# Mutating a nanobody against a DUF1902 protein

The target is a DUF1902 domain-containing protein from Comamonas, or possibly one domain of it.

Target sequence: MFNGYRVGWPLWKTVARTGAPIRFRVLVHFDEESKTLWADSPDIDGLVVSGNNMDELRAAALSSANDLLDLELNTHKIHAQPDLGIDNNCVHA

Starting nanobody, numbered sequentially along the chain: QVQLQESGGGLVQPGGSLRLSCAASGSISSLRMMGWYRQPPGKQREWVATILSVGIKTYADSVKGRFAISRDNAKNTVYLQMNDLKPEDTAVYYCNALLGRRNSWGQGTQVTVSS

In silico complex, binder last:
């Protein structure tokens, strides 16, 4: 099973603190008025990122998620993995 | 209903520095992030930097190491320190704020980098 454990699953904080990979969903949004991209996460509260393309959004989401979870869990071992999608039924970007 | 006002733009020589400010006022209870975008002449608006309420920052690759975003939560103001400016940094710079799922935008401030 390559899917890994997800943020929000039972005991996800314990899994995350071990340094094991932990997945989180990233929902990509397009602001039609400004023609800009942004993304947030149903799994990580406070995660919001911007970017000029999908690769930049993925990188920003990864960086911000690691920082947010490091702060929340008071550790430096977080290994987050973003799953980008358009809605809650995400597919890989 | 949030109002955003940018300031600090101007004309500067290559290699120079500028500091942009953006003050937010009005209803900010659902503020999730603030940031800076820019629109170069004849191009689409592009993202520059973002700062979360908790202070986590992200940057576009083209500005990493030269630009620094910061915020003063007491004043609801974000700053963009722009160093080592290049002609390709010439653009109208827009402050934005995300409240809930709605982006709000300022009117923009012109930055011109010319020798």
């Amino acid at each position: 099973m390559f899917n890994g454990y997800r943020v929000g699953w039972p005991l996800w904080k314990t899994v995350a603190r071990t340094g094991a990979p932990i997945r989180f969903r990233v929902l990509v949004h397009f602001d039609e008025e400004s023609k800009t991209l942004w993304a947030d996460s149903p799994d990580i509260d406070g995660l919001v990122v911007s970017g000029n393309n999908m690769d930049e959004l993925r990188a920003a989401a990864l960086s911000s998620a690691n920082d947010l979870l490091d702060l929340e869990l008071n550790t430096h071992k977080i290994h987050a993995q973003p799953d980008l999608g358009i809605d809650n039924n995400c597919v890989h970007a | 209903q949030v109002q955003l006002q940018e300031s600090g733009g101007g004309l500067v020589q290559p290699g120079g520095s500028l500091r942009l400010s953006c003050a937010a006022s009005g209803s900010i209870s659902s503020l999730r992030m603030m940031g800076w975008y820019r629109q170069p002449p004849g191009k689409q608006r592009e993202w520059v930097a973002t700062i979360l309420s908790v202070g986590i920052k992200t940057y576009a690759d083209s500005v990493k190491g030269r630009f620094a975003i910061s915020r003063d939560n007491a004043k609801n103001t974000v700053y963009l320190q722009m160093n080592d400016l290049k002609p390709e940094d010439t653009a109208v710079y827009y402050c934005n704020a995300l409240l809930g799922r709605r982006n709000s935008w300022g009117q923009g401030t012109q930055v011109t980098v010319s020798s």

All structures and outcomes here are computed predictions, not measurements from an assay.

## L to T at position 98

The first candidate changes L to T at position 98 in the binder's CDR3, and predicted binding falls far below that of the starting design, the initial running best. L98 rests against the target's strand residues W38 and V48. The variant yields no reliable pose, perhaps because the shorter, more polar threonine covers this hydrophobic patch poorly.

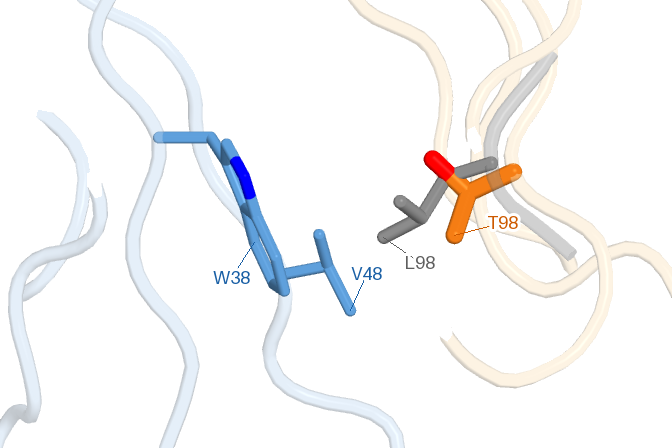
L to T at position 98, overlaid on the earlier pose by target W38 and V48, with the old side chain gray, the new one orange and target residues blue. Dashes in these pictures mark polar contacts in a single prediction; some don't hold up in repeat predictions, and the text doesn't count them.

## I to P at position 56

Calculations indicate that I to P at position 56 strongly disfavors complex formation. In CDR2, I56 lies against the target's S64, D67, L68 and L71. With proline, the binder cannot be placed with confidence. Its ring restricts the backbone and may prevent this part of the loop from fitting that surface.

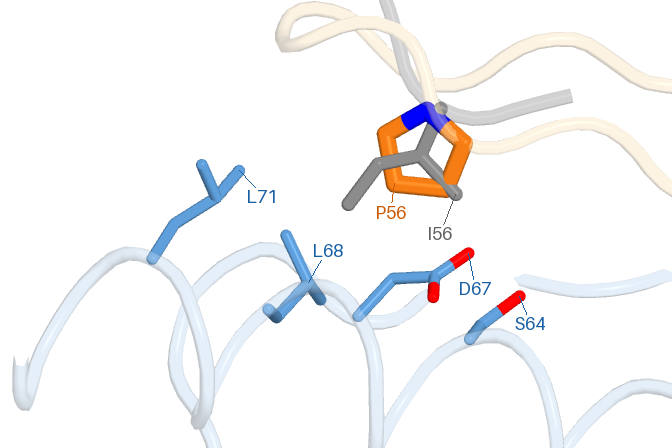
I to P at position 56, with target S64, D67, L68 and L71.

## T to D at position 58

Changing T to D at position 58 seems to hurt predicted binding. T58, in CDR2, only grazes the target's A60 and S64. The variant docks differently, with D58 against the target's W38 and near its D40. Repulsion between the two aspartates may contribute, although the whole pose has changed.

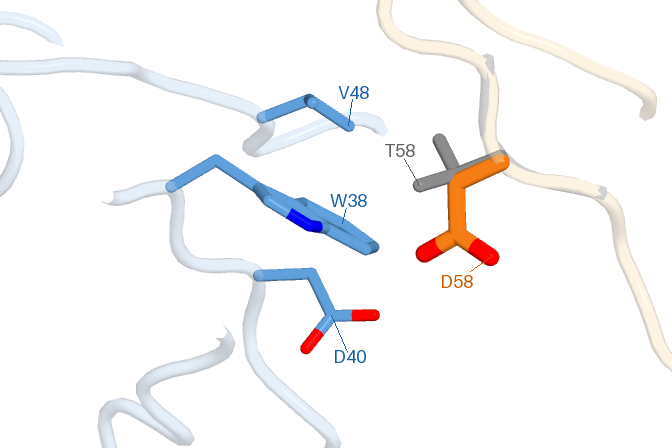
T to D at position 58, with the old binder overlaid on the new pose by target W38, D40 and V48.

## L to W at position 52 and I to R at position 56

The predicted effect of L to W at position 52 together with I to R at position 56 is highly detrimental. Binder L52 touches the target's V48 and L68, and I56 shares the L68 contact. No dependable pose emerges. A bulky ring and a long, charged side chain may crowd this area, but their effects cannot be separated.

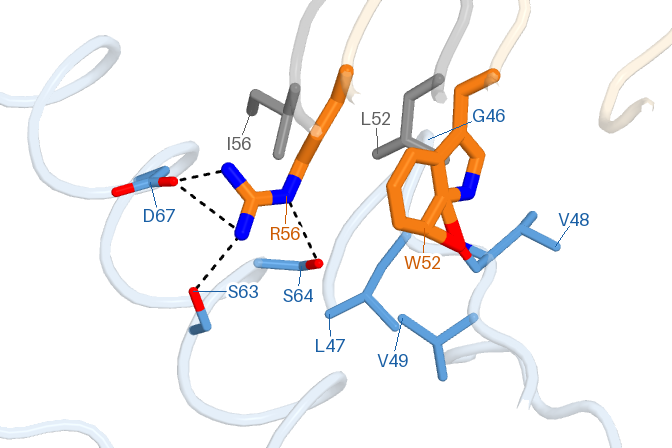
L to W at position 52 and I to R at position 56, with target residues including V48, S64 and D67.

## R to F at position 32

After R to F at position 32, the modelled interface is plausibly far less stable. R32, in CDR1, forms a salt bridge with the target's D40 and leans on its V48. Phenylalanine cannot pair with a carboxylate, and the lack of a credible pose suggests that this charge pair helps anchor the binder.

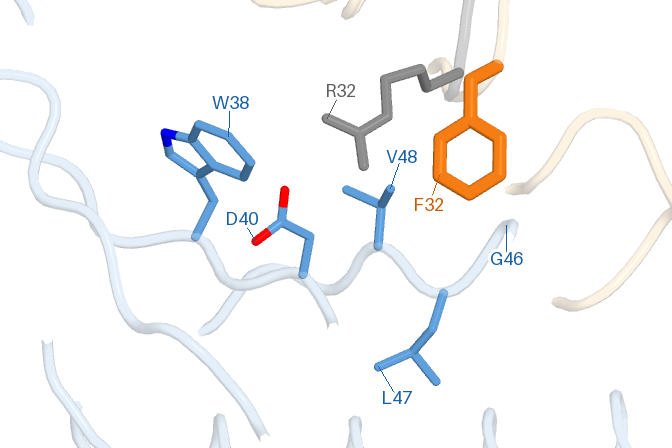
R to F at position 32, overlaid on the earlier pose by target W38, D40 and V48.

## I to T at position 56

For I to T at position 56, predicted binding is on par with the running best, which stays in place. Threonine keeps the contacts with the target's S64 and D67 but loses those with L68 and L71. It branches as isoleucine does, and that shape may be enough beside the two polar residues.

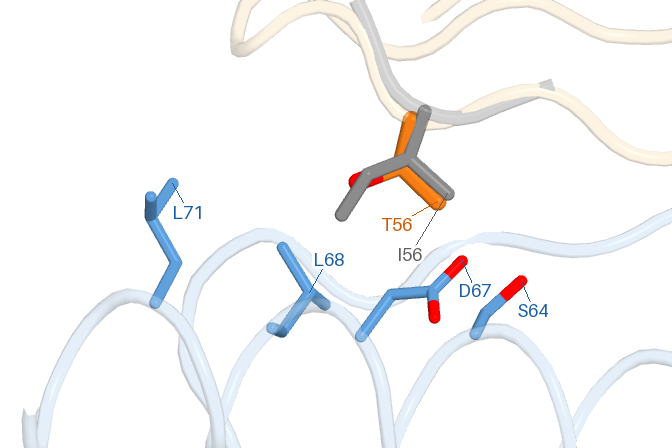
I to T at position 56, with target S64, D67, L68 and L71.

## M to W at position 33 and R to Y at position 101

Calculations indicate that M to W at position 33 with R to Y at position 101 heavily disfavors the complex. M33 in CDR1 meets the target's V48, while R101 in CDR3 lies on its W38. The variant has no trustworthy pose. Rigid rings may fit less readily than these flexible side chains, though either mutation could be responsible.

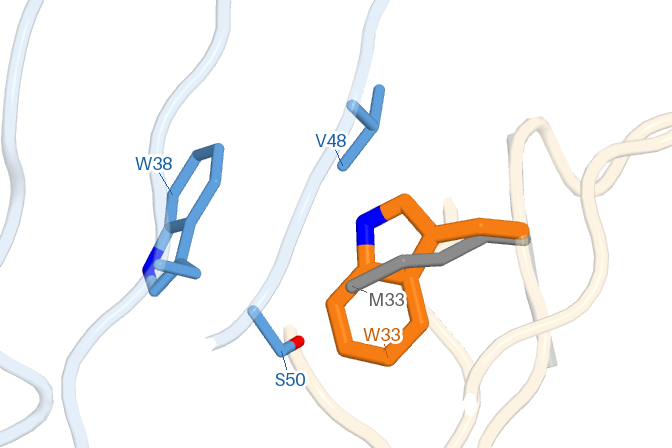
M to W at position 33, overlaid on the earlier pose by target W38, V48 and S50.

## L to N at position 52

Changing L to N at position 52 seems to help predicted binding, and this candidate becomes the running best. Leucine sits against the target's V48 and L68, whereas asparagine only brushes them and G46. Elsewhere, binder M33 gains contact with target V49, and binder T50 forms a hydrogen bond to target S50. The benefit may come from this small resettling against the target's strand.

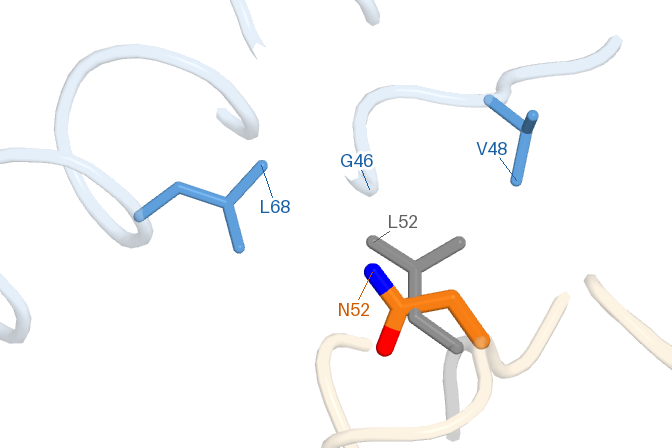
L to N at position 52, with target G46, V48 and L68.

## N to F at position 103

The predicted effect of N to F at position 103 is favorable, so the mutation joins N52 in the running best. In CDR3, N103 hardly reaches the target's D31 and W38, but phenylalanine packs against both and against T36. Its broad ring probably covers more of these strands, outweighing the loss of the hydrogen bond from binder T50 to target S50.

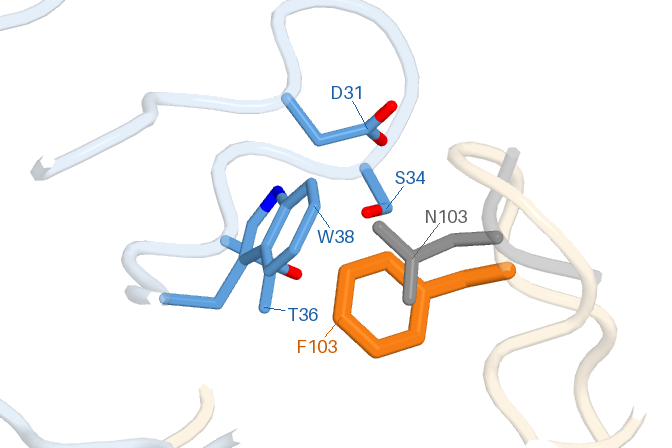
N to F at position 103, with target D31, S34, T36 and W38.

## N to I at position 52

With N to I at position 52, the modelled interface is plausibly less stable. In the running best, binder N52 now hydrogen-bonds to the backbone of target G46. Isoleucine trades that bond for contact with target V48, and binder M33 loses its contact with target V49. In this sequence context, the trade appears not to pay.

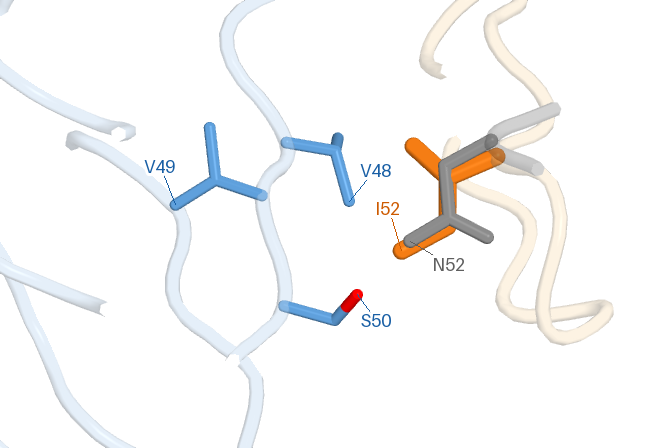
N to I at position 52, with the old binder overlaid on the new pose by target V48, V49 and S50.

## N to K at position 52 and R to H at position 102

For N to K at position 52 with R to H at position 102, predicted binding drops relative to the running best. K52 gives up the bond to target G46, but packs against V48 and hydrogen-bonds to its backbone and to S64. In CDR3, R102 only skims target E33, whereas H102 packs against and hydrogen-bonds to target D31. Binder M33 also reaches target W38. These added contacts do not explain the loss.

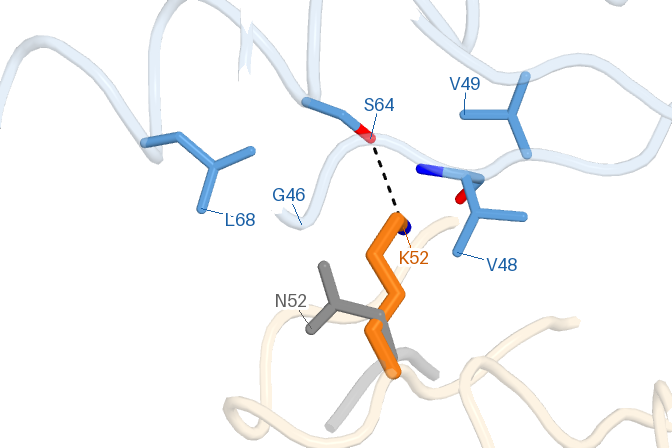
N to K at position 52, with target G46, V48, V49, S64 and L68.

## I to P at position 56 and R to N at position 102

Calculations indicate that I to P at position 56 with R to N at position 102 is roughly neutral, and neither is kept. The pose changes: position 56 leaves the target's helical S64, D67 and L68 for W38, and position 102 goes from grazing target E33 to having no lasting contact. Parity in a different arrangement does not show that proline fits the original site.

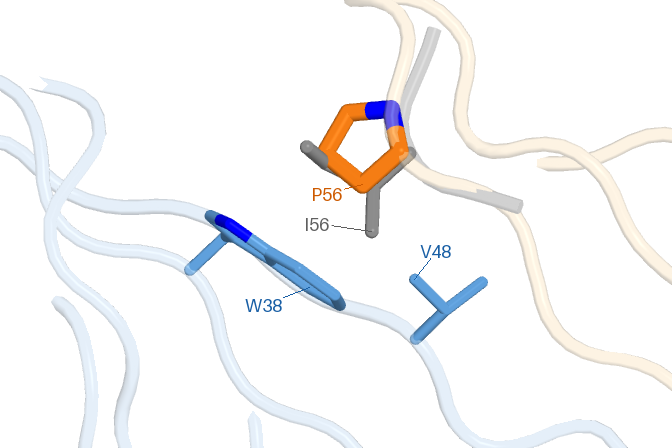
I to P at position 56, with the old binder overlaid on the new pose by target W38 and V48.

## T to N at position 58

Changing T to N at position 58 seems to do little to predicted binding, so threonine stays. T58 now rests on the target's A60. Asparagine keeps that contact and adds a hydrogen bond to target S64, which may merely replace one with water.

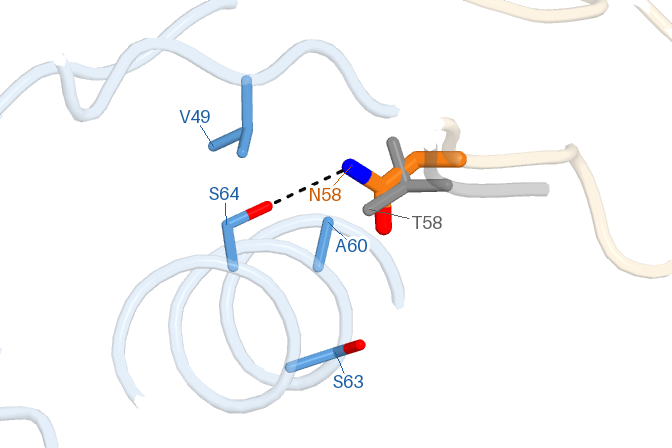
T to N at position 58, with target V49, A60, S63 and S64.

## N to I at position 52 and L to R at position 99

The predicted effect of N to I at position 52 with L to R at position 99 is favorable, and both enter the running best. I52 exchanges the bond to target G46 for hydrophobic contact with both V48 and L68. Since isoleucine alone fares worse on the same background, R99 appears to make the difference. Yet neither residue at this CDR3 position touches the target consistently, so the contacts do not show how. An indirect effect on loop shape or overall charge is possible.

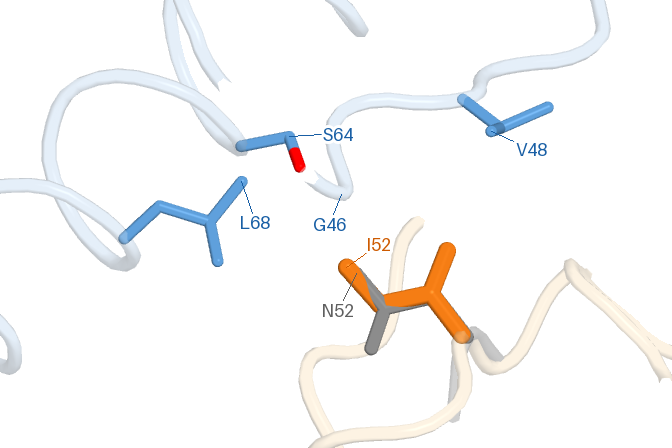
N to I at position 52, with target G46, V48, S64 and L68.

## I to L at position 52 and F to Q at position 103

After I to L at position 52 and F to Q at position 103, the modelled interface is plausibly much less stable. In an altered pose, position 52 touches the target's V48 and V49 instead of V48 and L68. Position 103 leaves target D31, T36 and W38 and scarcely reaches D67 and L68. Losing the ring may matter, but neither mutation is isolated.

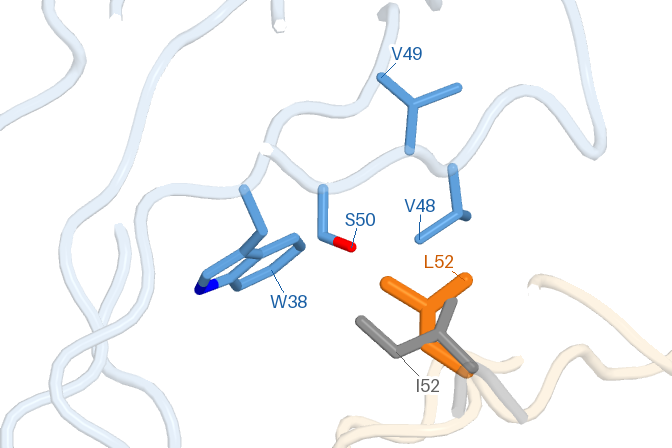
I to L at position 52, with the old binder overlaid on the new pose by target W38, V48, V49 and S50.

## L to Y at position 98

For L to Y at position 98, predicted binding falls far short of the running best. L98 packs against the target's W38, and tyrosine gives no reliable pose. With the smaller threonine also faring badly, this site seems to need a nonpolar side chain of about leucine's size.

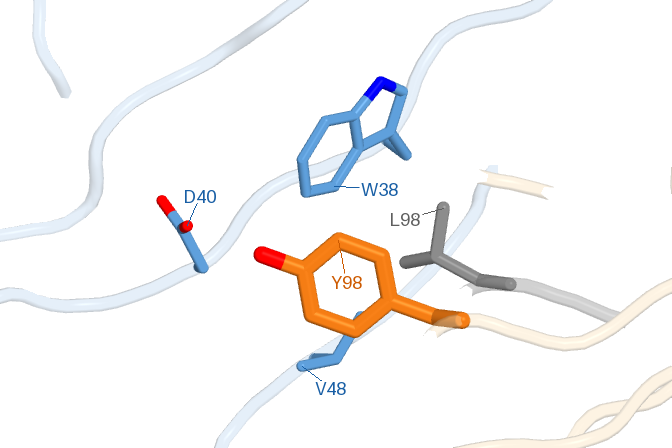
L to Y at position 98, with target W38, D40 and V48.

## F to S at position 103

Calculations indicate that F to S at position 103 is about neutral, and phenylalanine is retained. The binder adopts another pose, with S103 against target L71 in place of the ring's contacts with D31, T36 and W38. Phenylalanine thus appears to support one arrangement without being essential to predicted binding.

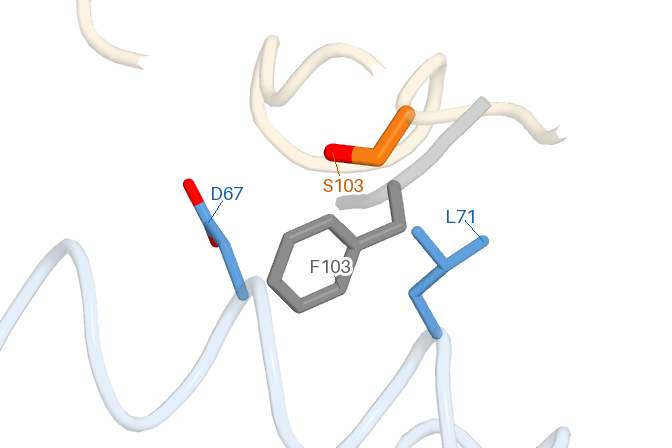
F to S at position 103, with the old binder overlaid on the new pose by target D67 and L71.

## T to N at position 58, with I52 and R99 present

On this background, T to N at position 58 seems to leave predicted binding unchanged and is not adopted. Asparagine again preserves threonine's contact with target A60 and adds a hydrogen bond to S64, with no evident benefit.

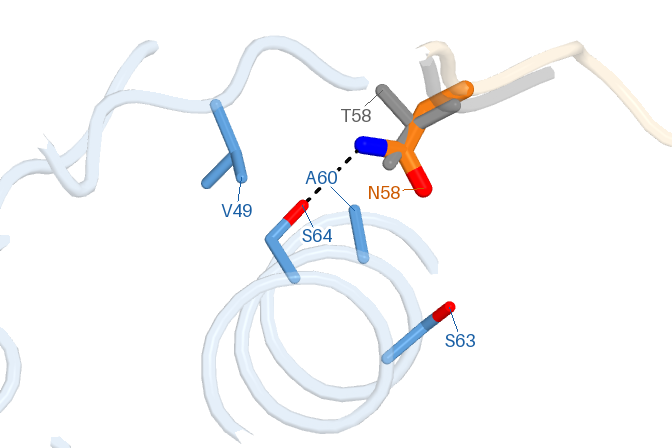
T to N at position 58, with target V49, A60, S63 and S64.

## What the predictions favor

The best design carries L to I at position 52, L to R at position 99 and N to F at position 103. It is predicted to bind far better than the start, with a confidently modelled interface.

Final sequence: QVQLQESGGGLVQPGGSLRLSCAASGSISSLRMMGWYRQPPGKQREWVATIISVGIKTYADSVKGRFAISRDNAKNTVYLQMNDLKPEDTAVYYCNALRGRRFSWGQGTQVTVSS

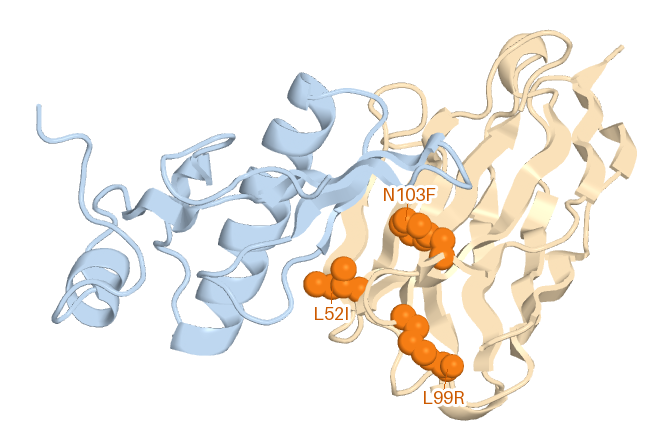
The final complex, with the target pale blue, the binder pale orange and side chains that differ from the start as orange spheres.

The predictions favor covering the target's strands around W38 and V48, with a positive charge at binder position 32 to pair with target D40. Leucine at binder position 98, R101 and an aromatic ring at 103 surround target W38, while binder M33 meets target V48 and V49. The binder's framework residues Y37, R45, W47 and W105 extend the interface over target S34, T36, S50 to N52 and E56, though none is tested by mutation.

Binder position 52 depends on context: isoleucine spans target V48 and L68 when R99 is present, while asparagine is preferred with L99. Against the target's helical surface, binder position 56 accepts isoleucine or threonine, and 58 accepts threonine or asparagine.

The predictions argue against removing the charge at binder position 32, placing threonine or tyrosine at 98, or putting aspartate at 58. Proline at 56 disrupts the original pose, and both paired mutations that introduce tryptophan near target V48 fare poorly. Extra hydrogen bonds alone do not ensure better predicted binding.